# Editing a minibinder against the ribonuclease P protein component

The binder covers a surface of the Bdellovibrionales ribonuclease P protein component formed mainly by a strand, the tryptophan-bearing loop that follows it, and a second loop. Neighbouring helices complete this patch of aromatic, polar and charged side chains. All structures and binding effects described here are predicted by computation, and none is measured experimentally.

Target sequence: MESNAPFVLKRNSEFLELKKQGRRFWPTSWLLLNYRHRPEGSIRFGVTASRKVGSAVVRNKLKRWCREFFRDFAKSDRGYGVEINVIFKPIDRGFYKGLSHDEFLKALNRGIETLRKPVSPGRADPARDVSHAPDNSSGR

Starting binder, 63 residues: QRNKDWSYFTKEDAEEMLEQIMSGEGGEELLPNFAQMLEYFKKQGYEELAELYEEFLKWRRSQ

Backbone model:
Amino acid sequence: MESNAPFVLKRNSEFLELKKQGRRFWPTSWLLLNYRHRPEGSIRFGVTASRKVGSAVVRNKLKRWCREFFRDFAKSDRGYGVEINVIFKPIDRGFYKGLSHDEFLKALNRGIETLRKPVSPGRADPARDVSHAPDNSSGR
Amino acid sequence: QRNKDWSYFTKEDAEEMLEQIMSGEGGEELLPNFAQMLEYFKKQGYEELAELYEEFLKWRRSQ
Repeated sequence: MESNAPFVLKRNSEFLELKKQGRRFWPTSWLLLNYRHRPEGSIRFGVTASRKVGSAVVRNKLKRWCREFFRDFAKSDRGYGVEINVIFKPIDRGFYKGLSHDEFLKALNRGIETLRKPVSPGRADPARDVSHAPDNSSGR
Repeated sequence: QRNKDWSYFTKEDAEEMLEQIMSGEGGEELLPNFAQMLEYFKKQGYEELAELYEEFLKWRRSQ
């Protein structure tokens, strides 16, 4: 249903607010998800891919892959709401050019599946999870 | 996997990855590259991450 299509974040203020208020999760060392859940539902997403990620052709491919992913995801899970910035970290010039669609999908799917799980009481403070070593939760 | 230019990562990025590994939520996919990142930051004079990771590994083995 096209009326439920994901909204694309474009304004710098939207990205800045998400950076300040959202959480971060690394599905892999090259992919960072900055996100916050939306209790009212719906998908709002943005893509960060600097020129160090690759050429305009490569960066546009990554953006298209994200648009397709969230369009399909919104259809398959109509109740789930998230505002998310998909951040591609630079690695080297050839990494993203050589990245397969399957590798991309595996990473983003793992990220979204993790974000959908209920957060344990210690997720905002990893040191509080009883399955892990204690630490100083001085940062957040 | 190739040793790549870790200079695109901040020490804050590495701290977050370590926290994620320690939390047990999605950390396994970070492990193949994390040792390389720790060596990079260790050479930059920031050894705290490696020390924390060593303590975490000791704790995990003692479970």

At the start, the binder's N-terminal loop lies along target Lys89 to Asp92, its first helix covers target Arg24 to Trp26, and its second helix reaches target Thr28, Ser29 and Arg110. Each step edits the best design so far and is compared with it.

## Step 1: F9T and E25Y

F9T with E25Y leaves the score about level and is not kept. Binder Phe9 rests against target Trp26, Ser29, Lys89 and Ile91, whereas the smaller threonine holds no lasting contact. In another binder loop, Tyr25 trades a salt bridge to target Arg123 for packing on target Phe25, Thr114, Arg123 and Pro126. The pose shifts, and the new aromatic contacts may offset the lost ones.

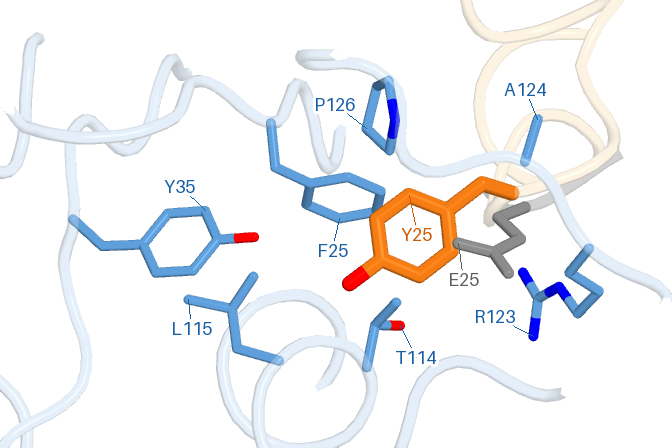
E25Y near target Phe25, Thr114 and Arg123, with the old side chain gray, the new one orange and target residues blue. The close-ups each come from a single predicted structure, whose polar contacts are dashed; the text follows the consensus of the predictions, so the two can differ.

## Step 2: D13W and S23K

D13W with S23K underperforms severely in silico and is discarded. In the first helix, binder Asp13 forms salt bridges with target Arg24 and Lys89, while binder Ser23 has no stable partner. The variant cannot be placed reliably. A bulky, neutral indole probably suits the basic site poorly, although the edits are not separated.

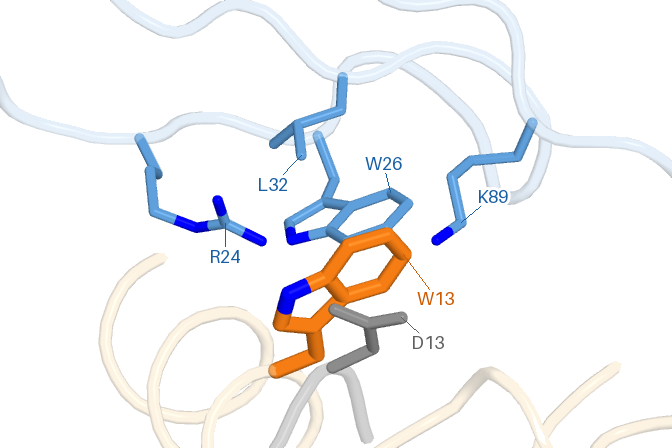
D13W, overlaid on the earlier pose, with target Arg24, Trp26 and Lys89.

## Step 3: Y8N

Y8N is superior by the score and is carried forward. In the binder's N-terminal loop, Tyr8 leans on target Lys52 and Pro90. Asparagine keeps the proline contact and hydrogen-bonds to the lysine as the pose shifts, suggesting that a compact amide suits this polar spot better than a ring.

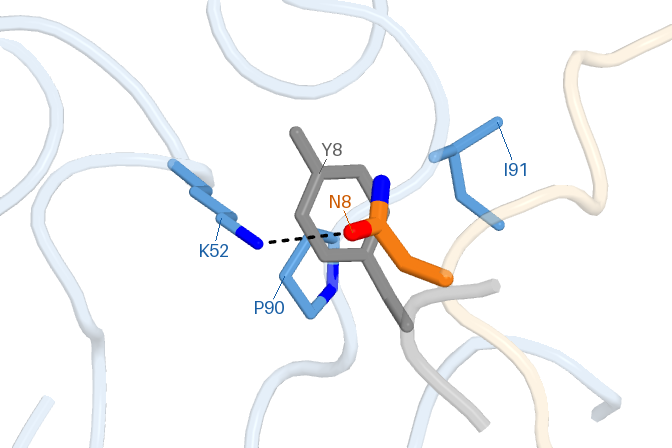
Y8N beside target Lys52, Pro90 and Ile91.

## Step 4: E25T

E25T makes little difference in silico and is not adopted. Binder Glu25 gives up its salt bridge to target Arg123, and threonine only grazes that residue and target Phe25 and Thr114. The charge pair therefore seems to contribute little.

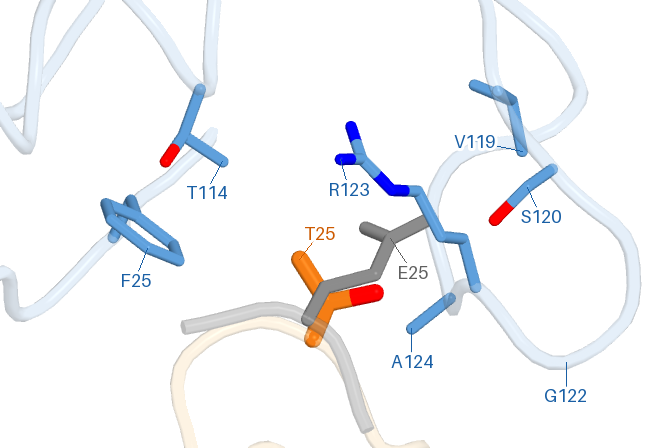
E25T with target Phe25, Thr114 and Arg123.

## Step 5: F9L and E29R

Together, F9L and E29R are expected to hurt greatly, and both are dropped. No dependable pose emerges. Leucine removes the binder ring that lies against target Trp26 and Ile91, while arginine replaces the second-helix glutamate paired with target Arg110. Poorer packing, charge repulsion or both could be responsible.

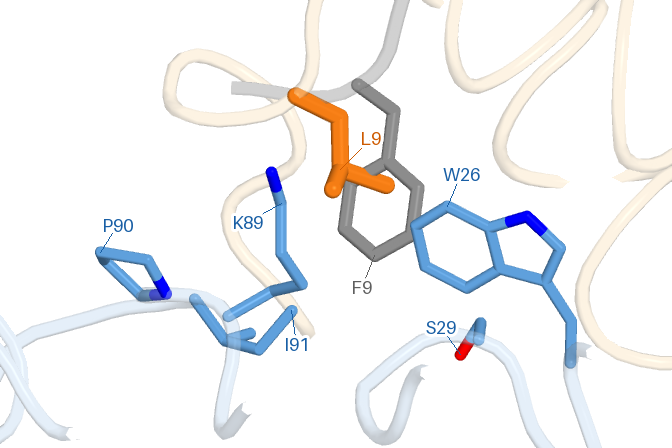
F9L among target Trp26, Ser29, Lys89 and Ile91.

## Step 6: E12Q and L57E

The design with E12Q and L57E outperforms its parent in silico and becomes the best design so far. Binder Gln12, in the first helix, brushes target Arg24, where glutamate had no lasting contact. Binder position 57, in the third helix, stays off the target. Elsewhere, binder Asn8 gains a backbone hydrogen bond with target Lys89, so the benefit may be indirect and cannot be assigned to either edit.

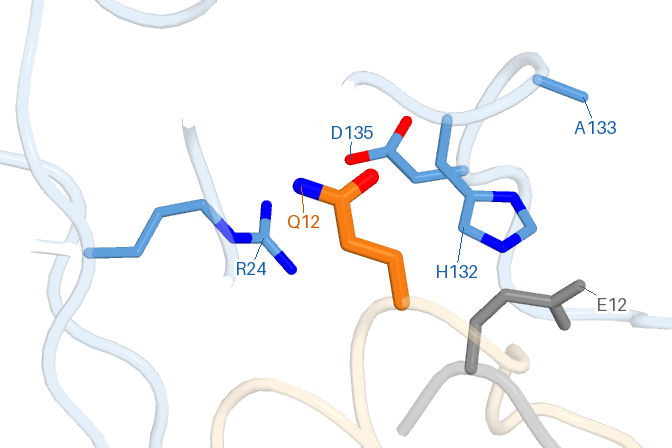
E12Q near target Arg24, His132 and Ala133.

## Step 7: K4R and S23A

K4R with S23A is expected to help, and both are retained. Binder Lys4 touches target Ile91. In a shifted pose, arginine keeps that contact, reaches target Phe95 and forms a salt bridge with target Asp92. Its broad guanidinium group is a plausible cause, but binder Ala23, though without a target partner, could also contribute by favoring the first helix.

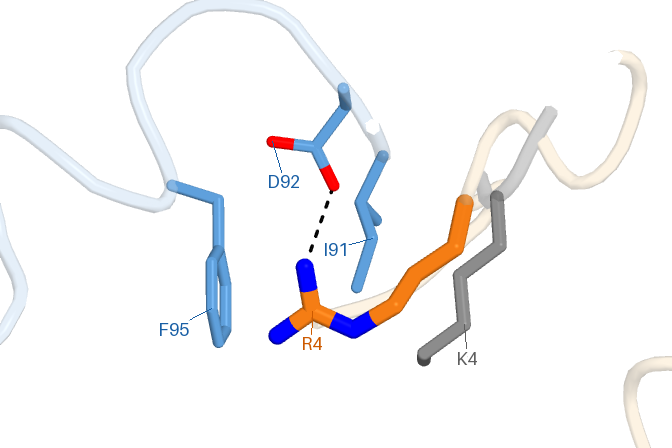
K4R beside target Ile91, Asp92 and Phe95.

## Step 8: N8G and Q12E

N8G with the reversion Q12E is inferior by the score and is set aside. Glycine loses binder Asn8's hydrogen bonds to target Lys52 and Lys89 and its packing on target Pro90. Binder Glu12 loses faint contacts with target Arg24 and Ala133, and binder Arg4 leaves target Phe95. A more flexible, less anchored loop is a likely explanation, though the reversion may share the blame.

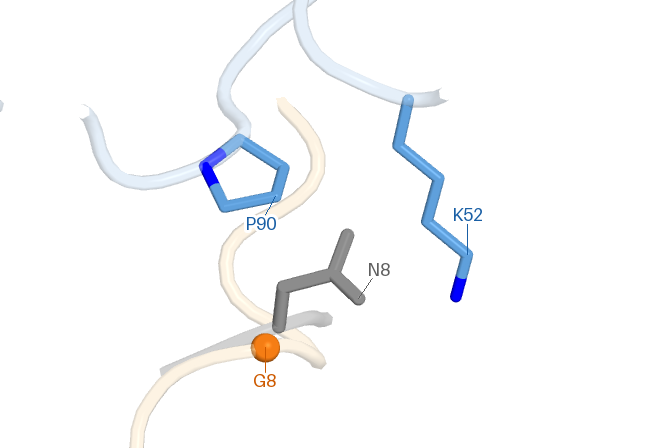
N8G next to target Lys52 and Pro90.

## Step 9: E15L

E15L underperforms by a wide margin in silico and is rejected. Neither side chain at this first-helix position engages the target steadily, and the only contact lost is between binder Arg4 and target Phe95. The contacts do not explain so large a drop.

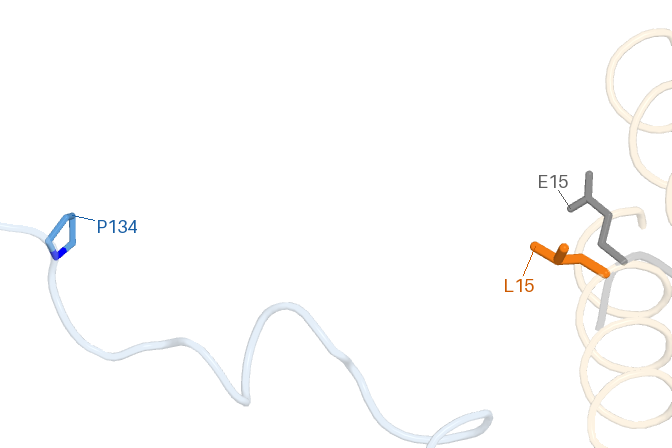
E15L with target Pro134.

## Step 10: G27S and P32R

G27S and P32R together outperform the best design so far in silico and are carried forward. Where glycine had no partner, binder Ser27 hydrogen-bonds from its loop to the backbone of target Pro27 and lies against target Arg110. Binder position 32 remains off the target, though removing proline may steady the second helix.

Binder Glu29 now meets target Thr28 and hydrogen-bonds to both the backbone and side chain of target Ser29. These gains appear to outweigh the departure of binder Arg4 from target Phe95 and of binder Trp6 and Phe9 from target Ser29.

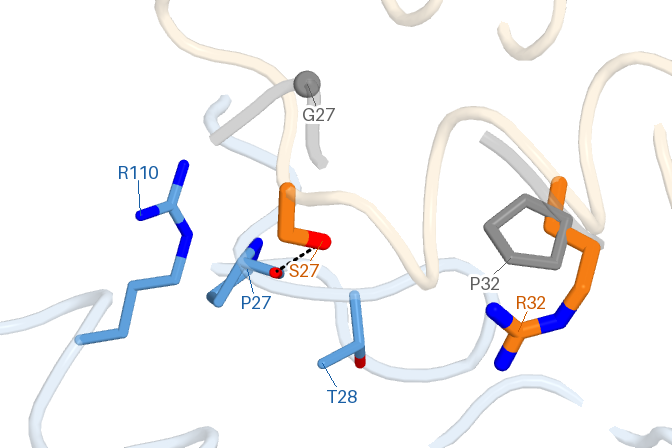
G27S and P32R with target Pro27, Thr28 and Arg110.

## Step 11: N33G

By the score, N33G is neutral, so asparagine stays. In the second helix, binder Asn33 sits against target Ser29, which glycine scarcely reaches. Binder Trp6 and Phe9 return to that serine and binder Leu30 meets target Thr28, perhaps compensating.

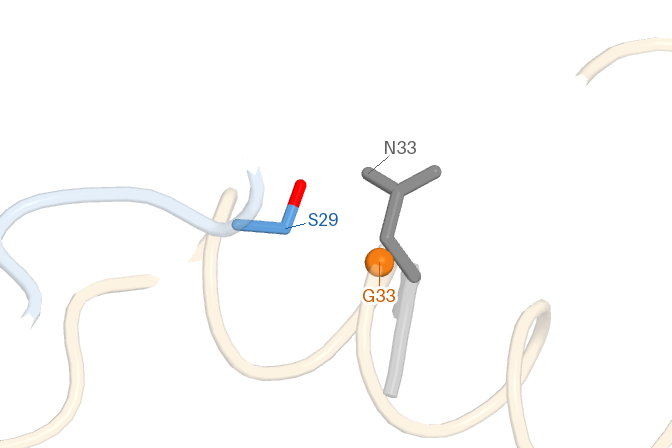
N33G beside target Ser29.

## Step 12: R2E and N33G

Combining R2E with N33G yields about the same score, and neither is kept. Binder Arg2 only skims target Asp92 and Gly94, and glutamate makes no lasting contact. The packing changes of the previous step recur, while binder Glu29 loses its hydrogen bonds to target Ser29. Charge at binder position 2 seems to matter little here.

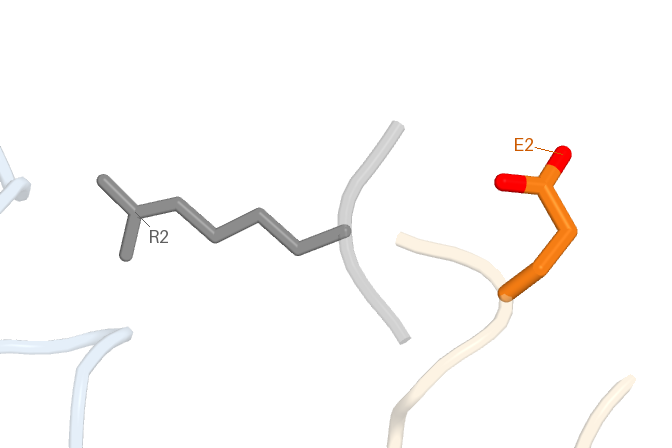
R2E, with the old binder overlaid on the new pose and no target residue near enough to draw.

## Step 13: F9I and F34L

F9I with F34L is expected to hurt and is not retained. Binder Phe9 fits against target Trp26, Lys89 and Ile91, whereas isoleucine merely grazes target Ser29. The surrounding binder loop gains packing on target Ser29, Asp92 and Phe95, but loses hydrogen bonds to target Ser29 and Lys89, and its Arg4 leaves target Ile91. A branched side chain may substitute poorly for the flat ring. Binder position 34 has no steady target contact, but its edit could disturb the fold.

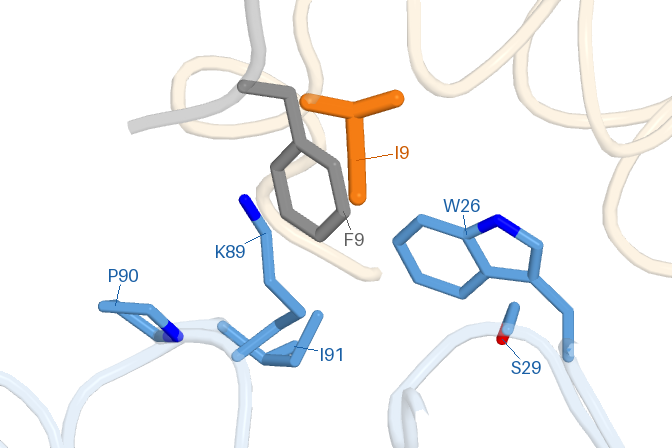
F9I among target Trp26, Ser29, Lys89 and Ile91.

## Step 14: D5W and M17F

The pair D5W and M17F is far inferior by the score and is discarded. Binder Asp5 makes a backbone-to-backbone hydrogen bond with target Ile91, and binder Met17, in the first helix, lies on target Trp26 and Ser29. The variant's placement is uncertain. Large rings might distort the loop or crowd the target tryptophan.

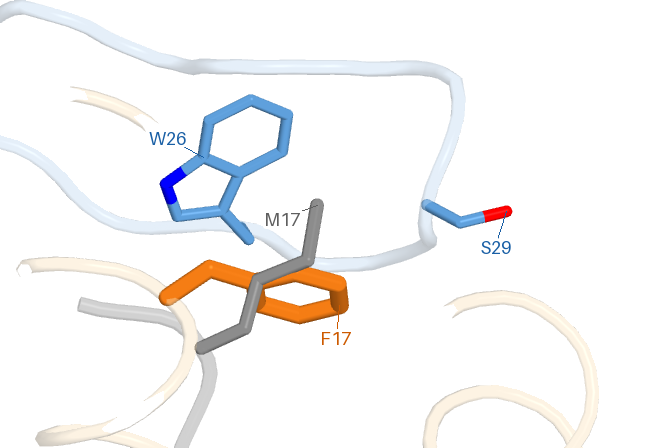
M17F next to target Trp26 and Ser29.

## Step 15: R4Q and A23I

In silico, R4Q with A23I underperforms heavily, and both are dropped. Binder Gln4 still touches target Ile91 but lacks arginine's charge and its hydrogen bond to target Ser29. Binder Ile23 picks up target Gly122, while binder Glu29 exchanges its hydrogen bonds to target Ser29 for bonding to target Thr28. The missing arginine or a β-branched residue in the helix could account for the decline.

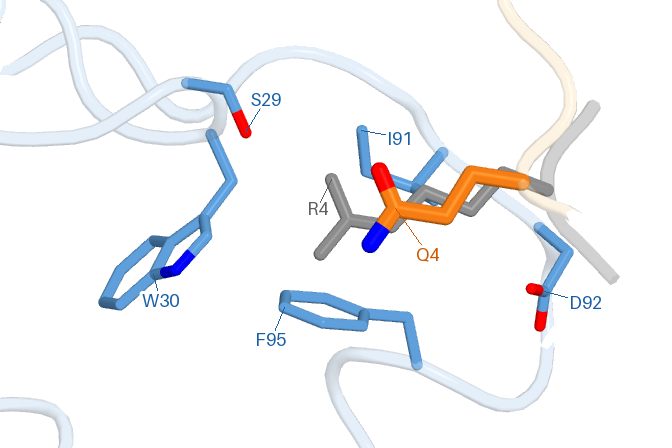
R4Q with target Ser29, Ile91 and Asp92.

## Step 16: E29R and L30E

E29R with L30E is expected to hurt badly and is rejected. In the second helix, binder Glu29 hydrogen-bonds to target Ser29, and binder Leu30 covers target Trp26 and Ser29. No trustworthy pose is found for the variant. Reversing one charge and placing another against an aromatic surface could each be costly.

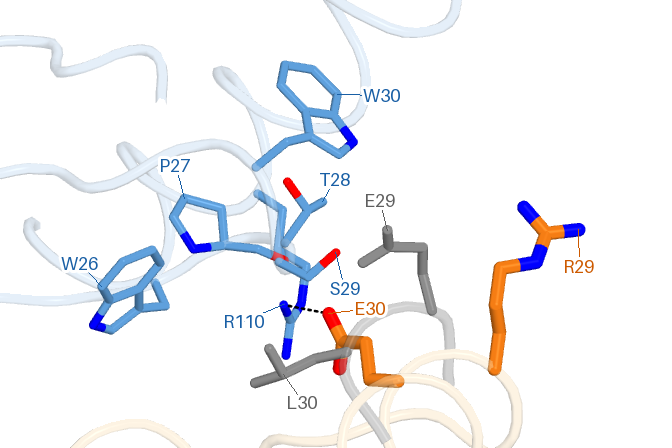
L30E and E29R with target Trp26, Thr28, Ser29 and Arg110.

## Step 17: E55R

E55R is expected neither to help nor to hurt, and is not kept. Neither side chain at this third-helix position holds a contact with the target, which probably explains why the charge reversal is tolerated.

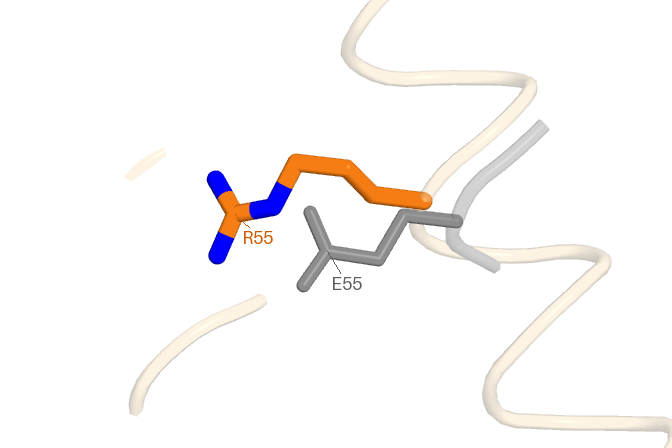
E55R, with no target residue close enough to show.

## The resulting design

The overall best design carries K4R, Y8N, E12Q, S23A, G27S, P32R and L57E. It is far superior to the start by the score, and its interface is predicted with confidence.

Final binder: QRNRDWSNFTKQDAEEMLEQIMAGEGSEELLRNFAQMLEYFKKQGYEELAELYEEFEKWRRSQ

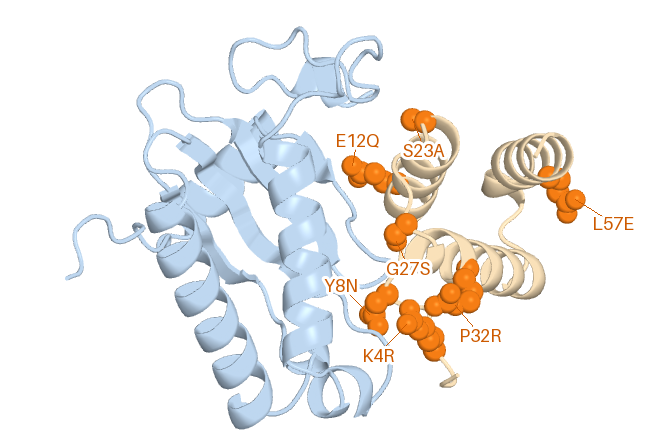
The whole final complex, with the target pale blue, the binder pale orange and side chains that differ from the start as orange spheres.

## What this target wants from a binder

The predictions favor a largely nonpolar cover for target Trp26, supplied by binder Phe9, Met17 and Leu30. Beside it, acidic binder Asp13 pairs with target Arg24 and Lys89, binder Glu16 also pairs with that arginine, and binder Gln20 hydrogen-bonds to the backbone of target Trp26.

Around this core, the favored side chains are hydrogen-bond partners: arginine at binder position 4 near target Ser29 and Ile91, asparagine at 8 for target Lys52, serine at 27 for the backbone of target Pro27, and glutamate at 29 beside target Ser29. Of these, only the asparagine's benefit is isolated by a single edit. Binder positions 2, 25, 33 and 55 tolerate the substitutions tried.

The predictions disfavor designs with bulky rings at binder positions 5, 13 or 17, glutamine at 4, glycine at 8, leucine or isoleucine at 9, arginine at 29 or glutamate at 30, although each warning rests on paired edits. Leucine at binder position 15 is strongly disfavored on its own, so a residue without steady target contacts is not necessarily free to change.